Scientist: The target is a DUF4269 domain-containing protein from Bacteroidales: MNWKDIEYLSSGNERQQKAYHVLKKTNVLSVLQEYDPILVGTIPIGIDIKDSDLDIICNTRDLKGFQKIVAENFSQYKPFAGYFKEDAFVASFRYDGTEIEIYAKDKPSFTQNGYRHMLIEHRILNMAGEKFREEIIELKKQGYKTEPAFGKLLNLTKPYTDLLELEKLSDTELKSILP

The starting minibinder is: QKGVFLNGQTKEEFKEFVKKHFPELYDEYLKNVSDEELERYLKKVLEEQDKFVDLGEGLEEVFKEISQ

Co-folded model of the target and the binder:
């Protein structure tokens, strides 16, 4: 699947179609196109809930230049926040009731944890089937974050780390640990 | 730092922002404050953020000053 192409959202569930609208109206992926943007998180893989954000990861070694571009294009969307944290730049803003979060660092977008988590979660959802998906969504409605929700159903003690270790498994091995 | 850090937050949005992104500052300074105190924290941050170099350090300095 090409996760950089958002056209799959236009024919998806209600929140995926709303995401498509918001991304088109803010033009955020086009504005950020030179920074290898990828939409990640729950909406692309269909485990979104009512208040799910749009999460965009980016790759740049010019974080100060990136900050300026983000502020110039998106600080009009209130509430806006933009700040540096460790080796990353983080911004958030709201458009039409949807929160957009941008996370940029000097690391190829395909290697960032946000993308890796989404890929293994998507792979697990496809193998485990609809009942497992519904259970993840129910846990998230109860207040679980995504990786802890997978951790609960898969008995993972450190879900943010343990999920990444699962990407190494063959399909046969991965299926053997699914409920 | 010349960039905009925060723009257009309500006190509730500010509290949730700090809880999400600066959880230690939330736990120490914002978790148990009244709405009136929260408004004072937000107002002071917005007034002083032009002087911040780092948002987390700037927030902590403001929170310490008001909480004393």
């Amino acid at each position: 699947m090409n996760w950089k192409d958002i056209e799959y959202l236009s024919s998806g569930n209600e929140r995926q179609q709303k995401a498509y609208h918001v991304l088109k109206k803010t033009n955020v992926l086009s504005v950020l196109q030179e920074y290898d943007p990828i939409l990640v998180g729950t909406i692309p893989i269909g485990i979104d809930i009512k208040d799910s954000d749009l999460d965009i990861i980016c790759n740049t070694r010019d974080l100060k230049g990136f900050q300026k571009i983000v502020a110039e294009n998106f600080s009009q969307y209130k509430p806006f926040a933009g700040y540096f944290k460790e080796d990353a730049f983080v911004a958030s803003f709201r458009y039409d009731g949807t929160e957009i979060e941008i996370y940029a660092k000097d690391k190829p977008s395909f290697t960032q944890n946000g993308y890796r988590h989404m890929l293994i979660e998507h792979r697990i959802l496809n193998m485990a089937g609809e009942k497992f998906r519904e259970e993840i969504i129910e846990l998230k409605k109860q207040g679980y974050k995504t990786e802890p929700a997978f951790g609960k159903l898969l008995n993972l003690t450190k879900p943010y780390t343990d999920l990444l270790e699962l990407e190494k498994l063959s399909d046969t091995e991965l299926k053997s640990i699914l409920p | 730092q010349k960039g905009v850090f925060l723009n257009g937050q309500t006190k509730e949005e500010f509290k949730e922002f700090v809880k999400k992104h600066f959880p230690e500052l939330y736990d120490e300074y914002l978790k148990n404050v009244s709405d009136e105190e929260l408004e004072r924290y937000l107002k002071k941050v917005l007034e002083e953020q032009d002087k911040f170099v780092d948002l987390g350090e700037g927030l902590e300095e403001v929170f310490k000053e008001i909480s004393q």

Every structure and binding outcome here comes from computation, not measurement.

What does H21M do? In the binder's first helix, H21 packs against target Y83 and hydrogen-bonds to it.

Colleague: Predicted stability is about the same, so the starting sequence remains the working design. Methionine keeps the packing without the hydrogen bond, suggesting that bond is dispensable.

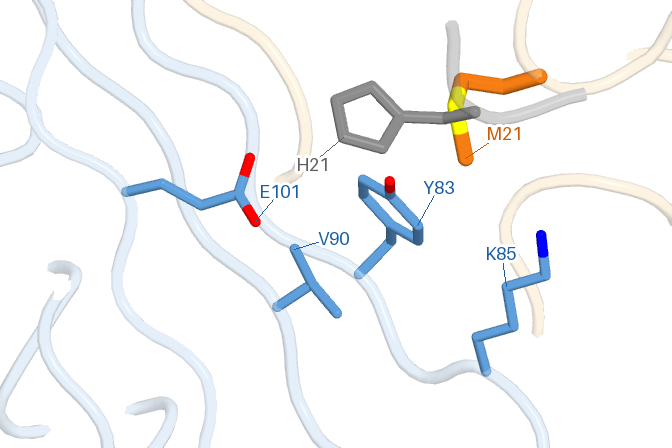
H21M near target Y83, K85, V90 and E101, with the old side chain gray, the new one orange and target residues blue. These views use one predicted model apiece and draw its polar contacts as dashes; the discussion ignores those that don't recur across predictions.

Scientist: And G3Q, F17W and H21W together? Loop residue G3 grazes target Q67, helical F17 rests on target A81 and Y83, and H21 also meets Y83.

Colleague: They are predicted to destabilize the complex. Q3 still only grazes Q67, and W21 packs on target Y83 and V90, but binder W17 and F5 lose their hold on Y83. Two tryptophans may crowd that area, though no change is isolated.

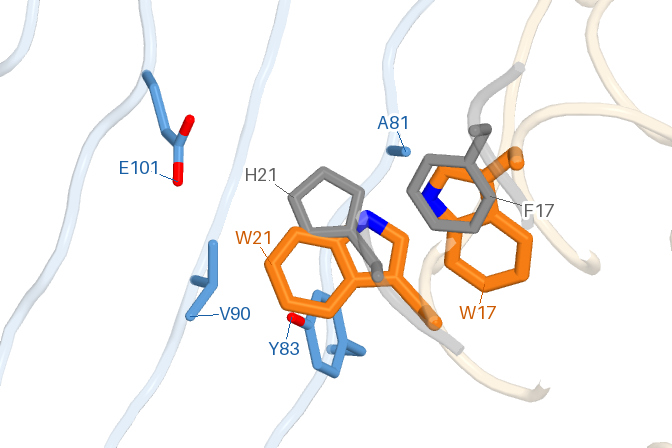
H21W and F17W with target A81, Y83, V90 and E101.

Scientist: What about L6F? On the binder's strand, L6 lies against target A81.

Colleague: It is predicted to destabilize the complex greatly, and we keep leucine. No reliable binding arrangement emerges; perhaps the rigid ring is too bulky there.

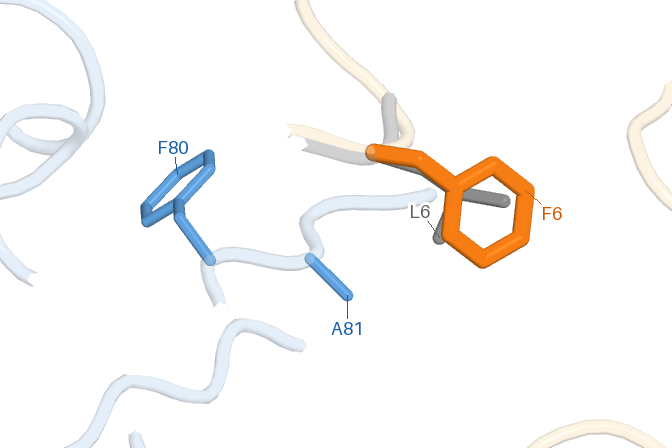
L6F beside target F80 and A81.

Scientist: Take F5M, Q9Y and K20Y. Strand residue F5 packs on target Y83 and pairs backbones with target G82. Loop residue Q9 touches target P79 and hydrogen-bonds to the F80 backbone. Helical K20 forms a salt bridge with target E101.

Colleague: This variant is predicted to stabilize the complex greatly and becomes the working design. M5 keeps the backbone bond and packs on target S75 and F80, Y9 covers target P79, F80 and A81, and Y20 makes only glancing contacts. Broader packing around F80 may outweigh the lost salt bridge and other lost contacts, but the changes come together.

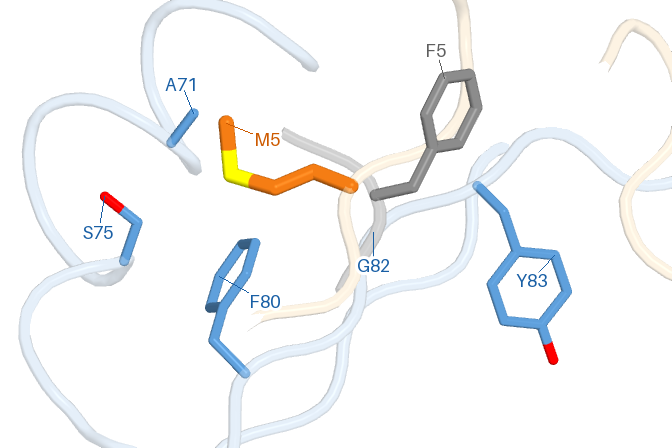
F5M with target A71, S75, F80, G82 and Y83.

Scientist: How does G8D fare? This binder loop glycine only brushes target K78 and P79.

Colleague: The prediction is a strongly destabilized complex, even though D8 packs on K78 and forms a salt bridge with it. The contacts don't explain that. Possibly the loop needs a backbone shape that glycine adopts more easily.

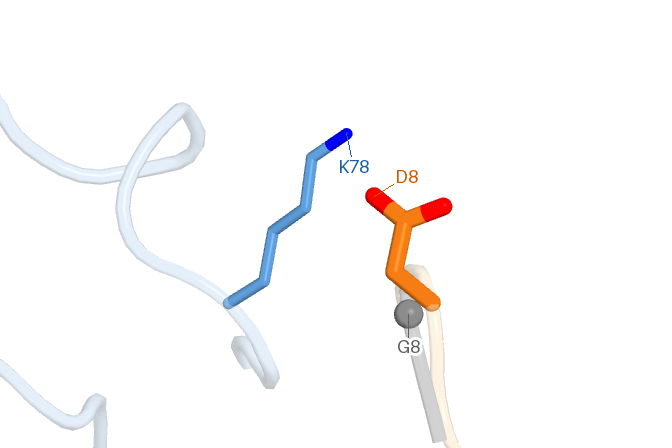
G8D beside target K78.

Scientist: And L6F in this new background, where L6 still meets target A81?

Colleague: Again it is predicted to destabilize the complex greatly. F6 does reach A81, but binder H21 and F22 lose contacts with target Y83. The larger ring may shift how the binder sits.

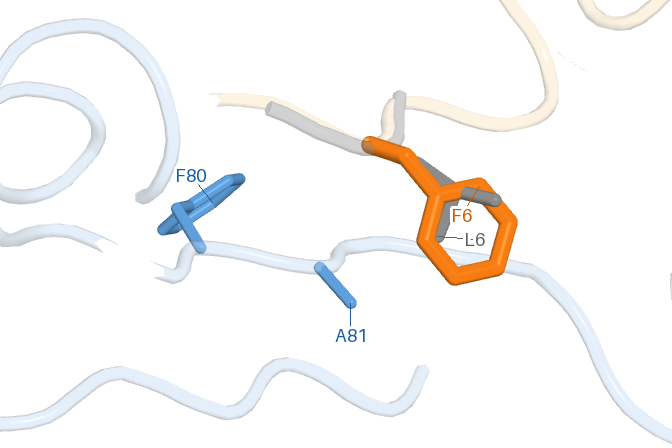
L6F with target F80 and A81.

Scientist: What happens with V4L? Binder strand residue V4 now just skims target Q67, G82 and Y83.

Colleague: A large destabilization is predicted. L4 only skims target F80 and G82, so contacts say little. Valine branches close to the backbone and favors strands, which could matter here.

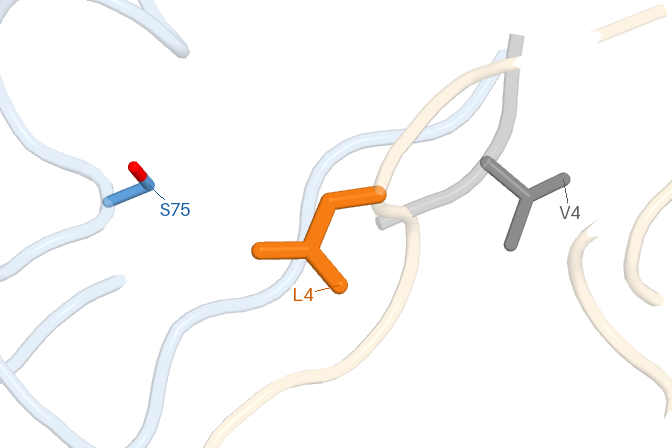
V4L near target S75, with the old binder laid onto the new pose.

Scientist: Suppose V4L comes with Y20F and L55F. V4 has those light contacts, Y20 grazes target D53, E101 and K145, and L55, in the binder's fourth helix, packs on target Y83.

Colleague: The trio is predicted to destabilize the complex severely, leaving no dependable pose. V4L is costly alone, so the phenylalanines can't be judged.

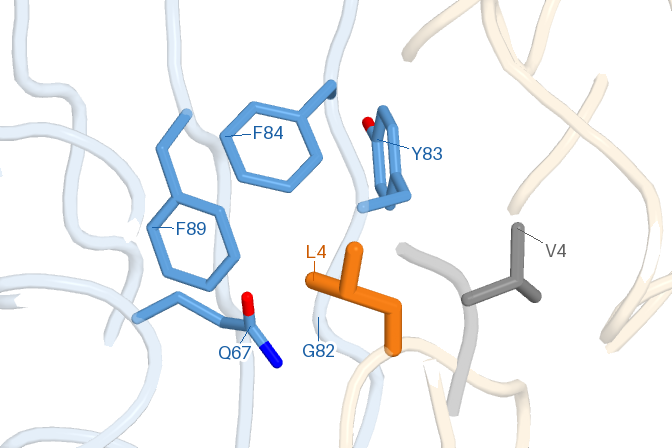
V4L with target Q67, G82, Y83, F84 and F89.

Scientist: What about Y20K, restoring lysine where the tyrosine hardly reaches target D53, E101 and K145?

Colleague: That is predicted to stabilize the complex, and it enters the working design. K20 forms salt bridges with target D53, E99 and E101, an acidic cluster well suited to a long, positive side chain. The earlier gain therefore probably comes from F5M, Q9Y or both.

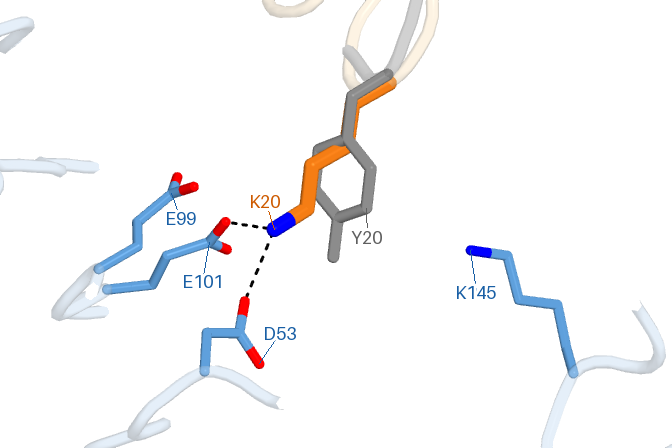
Y20K with target D53, E99, E101 and K145.

Scientist: Consider E13Q, K20E and F22D. Helical E13 packs on target P79, K20 holds those salt bridges, and loop residue F22 leans on target Y83.

Colleague: Together they are predicted to destabilize the complex greatly, with no trustworthy pose. E20 would face like charges and D22 would give up aromatic packing, though their effects can't be separated.

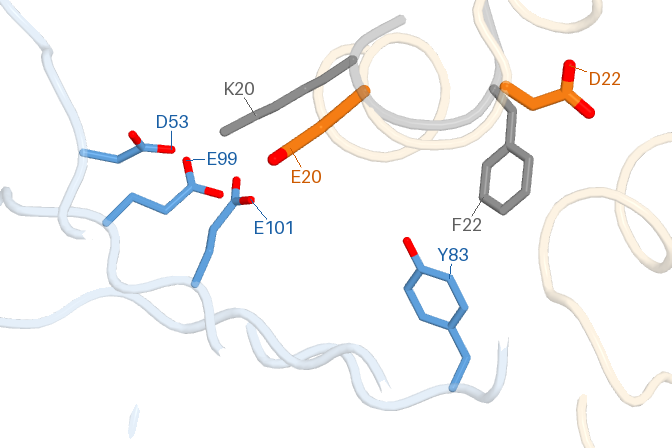
K20E and F22D with target D53, Y83, E99 and E101, the variant laid onto the earlier design's pose.

Scientist: And M5H? Binder M5 packs on target F80 and makes the backbone hydrogen bond to G82.

Colleague: The complex is predicted to be about as stable, so methionine stays. Histidine keeps both contacts, and the backbone bond needs no particular side chain.

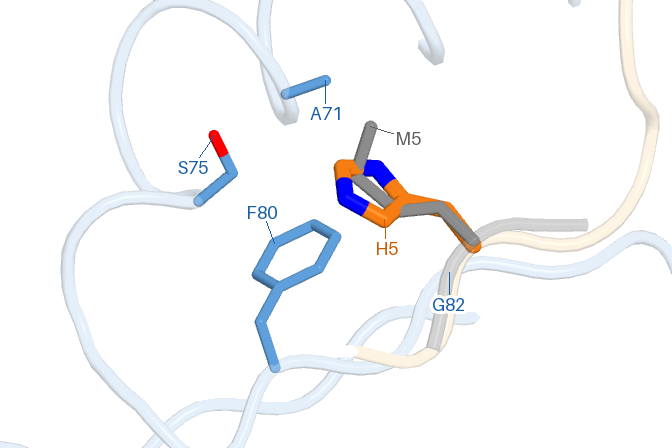
M5H with target A71, S75, F80 and G82.

Scientist: What does E12D do? This residue in the binder's first helix has no lasting contact with the target.

Colleague: Predicted stability hardly moves, and we keep glutamate. Aspartate preserves the charge and makes no steady contact either.

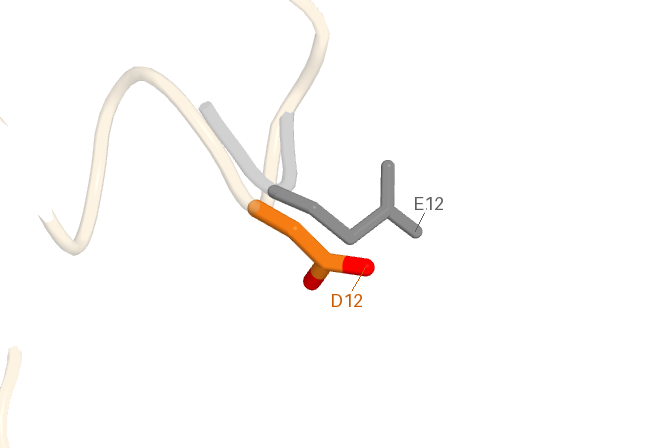
E12D, with no target residue close enough to be drawn.

Scientist: And E13L next door, where binder E13 rests on target P79?

Colleague: It is predicted to destabilize the complex, although leucine still packs on P79. Glutamate forms a salt bridge with target R94 in some of the modelled complexes, so losing its charge is a plausible cause.

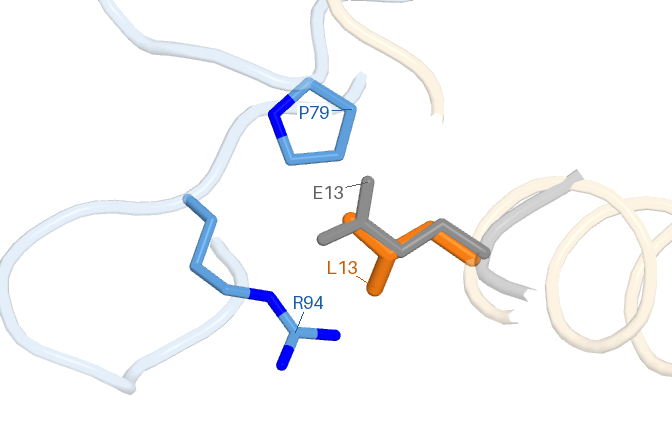
E13L beside target P79 and R94.

Scientist: How about F17L? The binder's ring sits against target A81 and Y83.

Colleague: Destabilization is the prediction. L17 only brushes both, and contacts gained elsewhere don't compensate. Leucine is probably too small to fill the space.

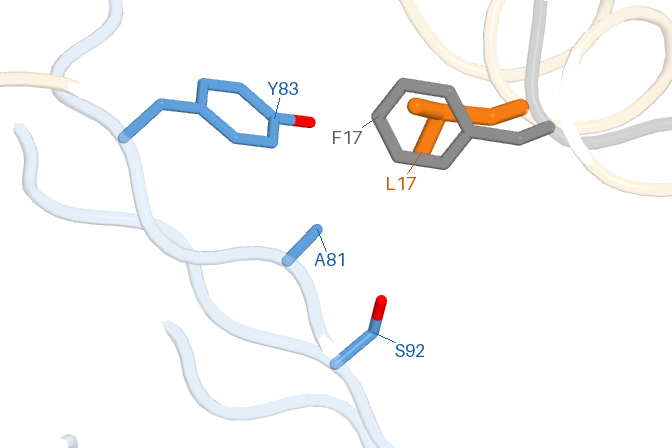
F17L with target A81, Y83 and S92.

Scientist: What comes of G3Y? In the binder's opening loop, G3 has only faint contact with target Q67, G82, Y83 and F84.

Colleague: This change is predicted to stabilize the complex and joins the working design. Y3 packs on target F84, likely burying aromatic surface that glycine cannot cover.

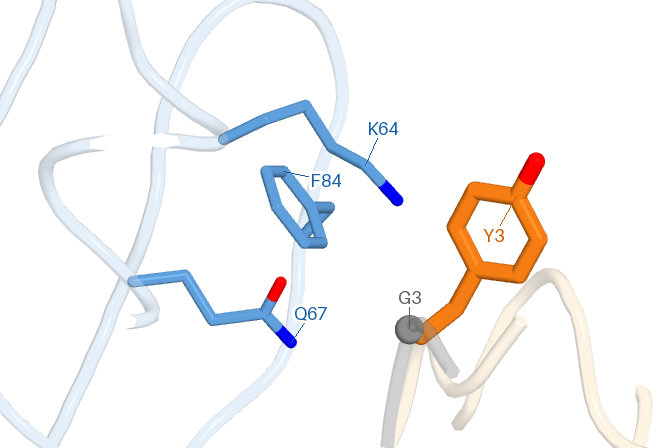
G3Y with target K64, Q67 and F84.

Scientist: And M5I? Here binder M5 touches target A71 and F80 and pairs backbones with G82.

Colleague: Predicted stability is essentially unchanged, and methionine remains. Isoleucine loses A71 but keeps the other two, which seem to be enough, as with histidine.

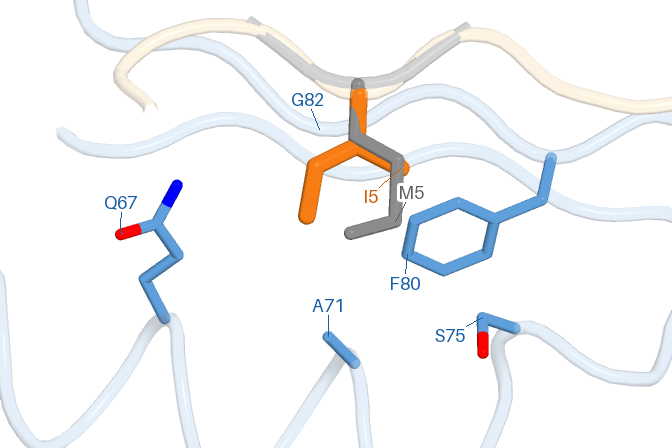
M5I with target Q67, A71, S75, F80 and G82.

Scientist: Take N7D, E13D and L55Q. Strand residue N7 pairs backbones with target F80, E13 packs on target P79 and forms a salt bridge with R94, and L55 meets target Y83.

Colleague: The combination is predicted to destabilize the complex greatly, and no convincing pose appears. Shorter D13 might miss R94, and polar Q55 might pack poorly, but none can be singled out.

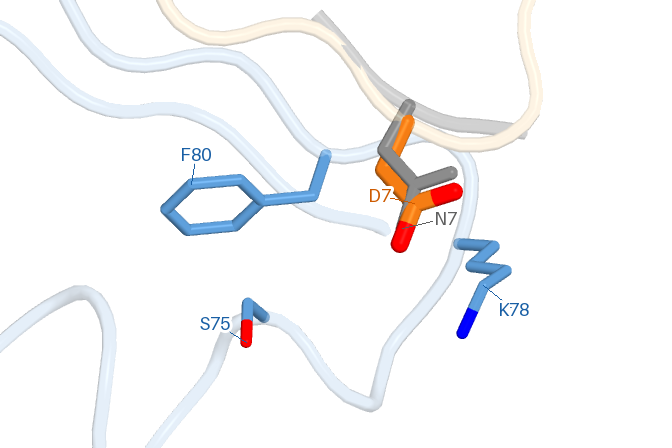
N7D with target S75, K78 and F80.

Scientist: What about L55I, where the binder's leucine lies against target Y83?

Colleague: The predicted effect is about neutral, so leucine stays. The similarly hydrophobic isoleucine still packs on Y83. Binder H21 and F22 lose their Y83 contacts and Y9 loses target A81, without evident cost, so such losses alone may not explain L6F either.

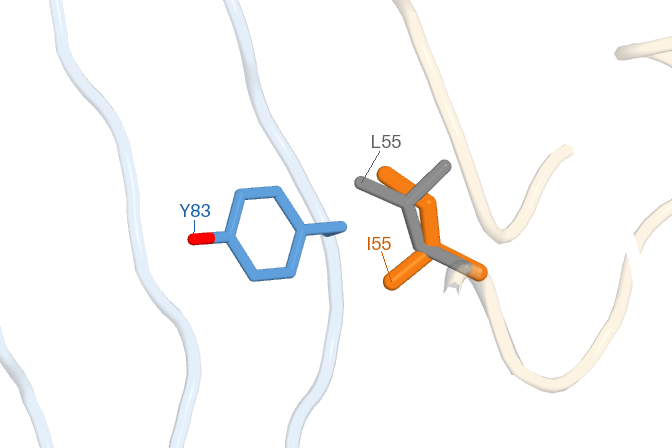
L55I beside target Y83.

Scientist: Which design comes out best, and what does this target want?

Colleague: The best carries G3Y, F5M and Q9Y, which together are predicted to stabilize the complex greatly relative to the start, with a confidently modelled interface: QKYVMLNGYTKEEFKEFVKKHFPELYDEYLKNVSDEELERYLKKVLEEQDKFVDLGEGLEEVFKEISQ

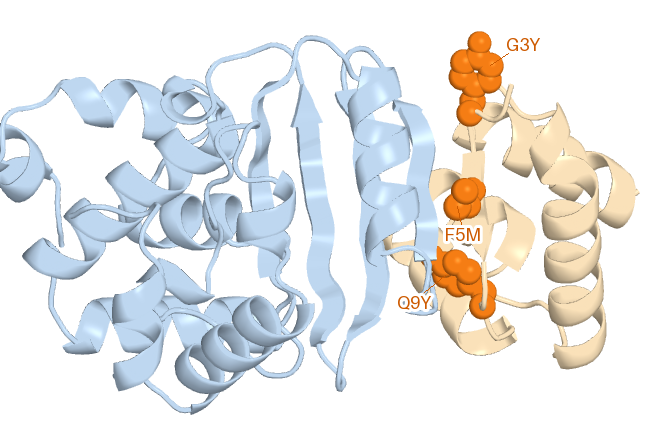
The whole final complex, with the target pale blue, the binder pale orange and side chains that differ from the start as orange spheres.

The predictions favor a binder strand that pairs with the target's backbone, position 5 to G82 and position 7 to F80. Methionine, histidine or isoleucine serves at 5. Around that strand they favor aromatic packing: Y3 on target F84, F17 on target A81 and Y83, and probably Y9 across target P79 to A81. Binder F22 and L55 also cover target Y83, with isoleucine acceptable at 55 and methionine at neighboring 21. Charges should be complementary, with lysine at 20 for target D53, E99 and E101, and glutamate at 13 near target R94.

They favor keeping binder V4, L6 and G8, and avoiding leucine at 4, 13 or 17, phenylalanine at 6, tyrosine at 20 and aspartate at 8, even though that aspartate adds a salt bridge.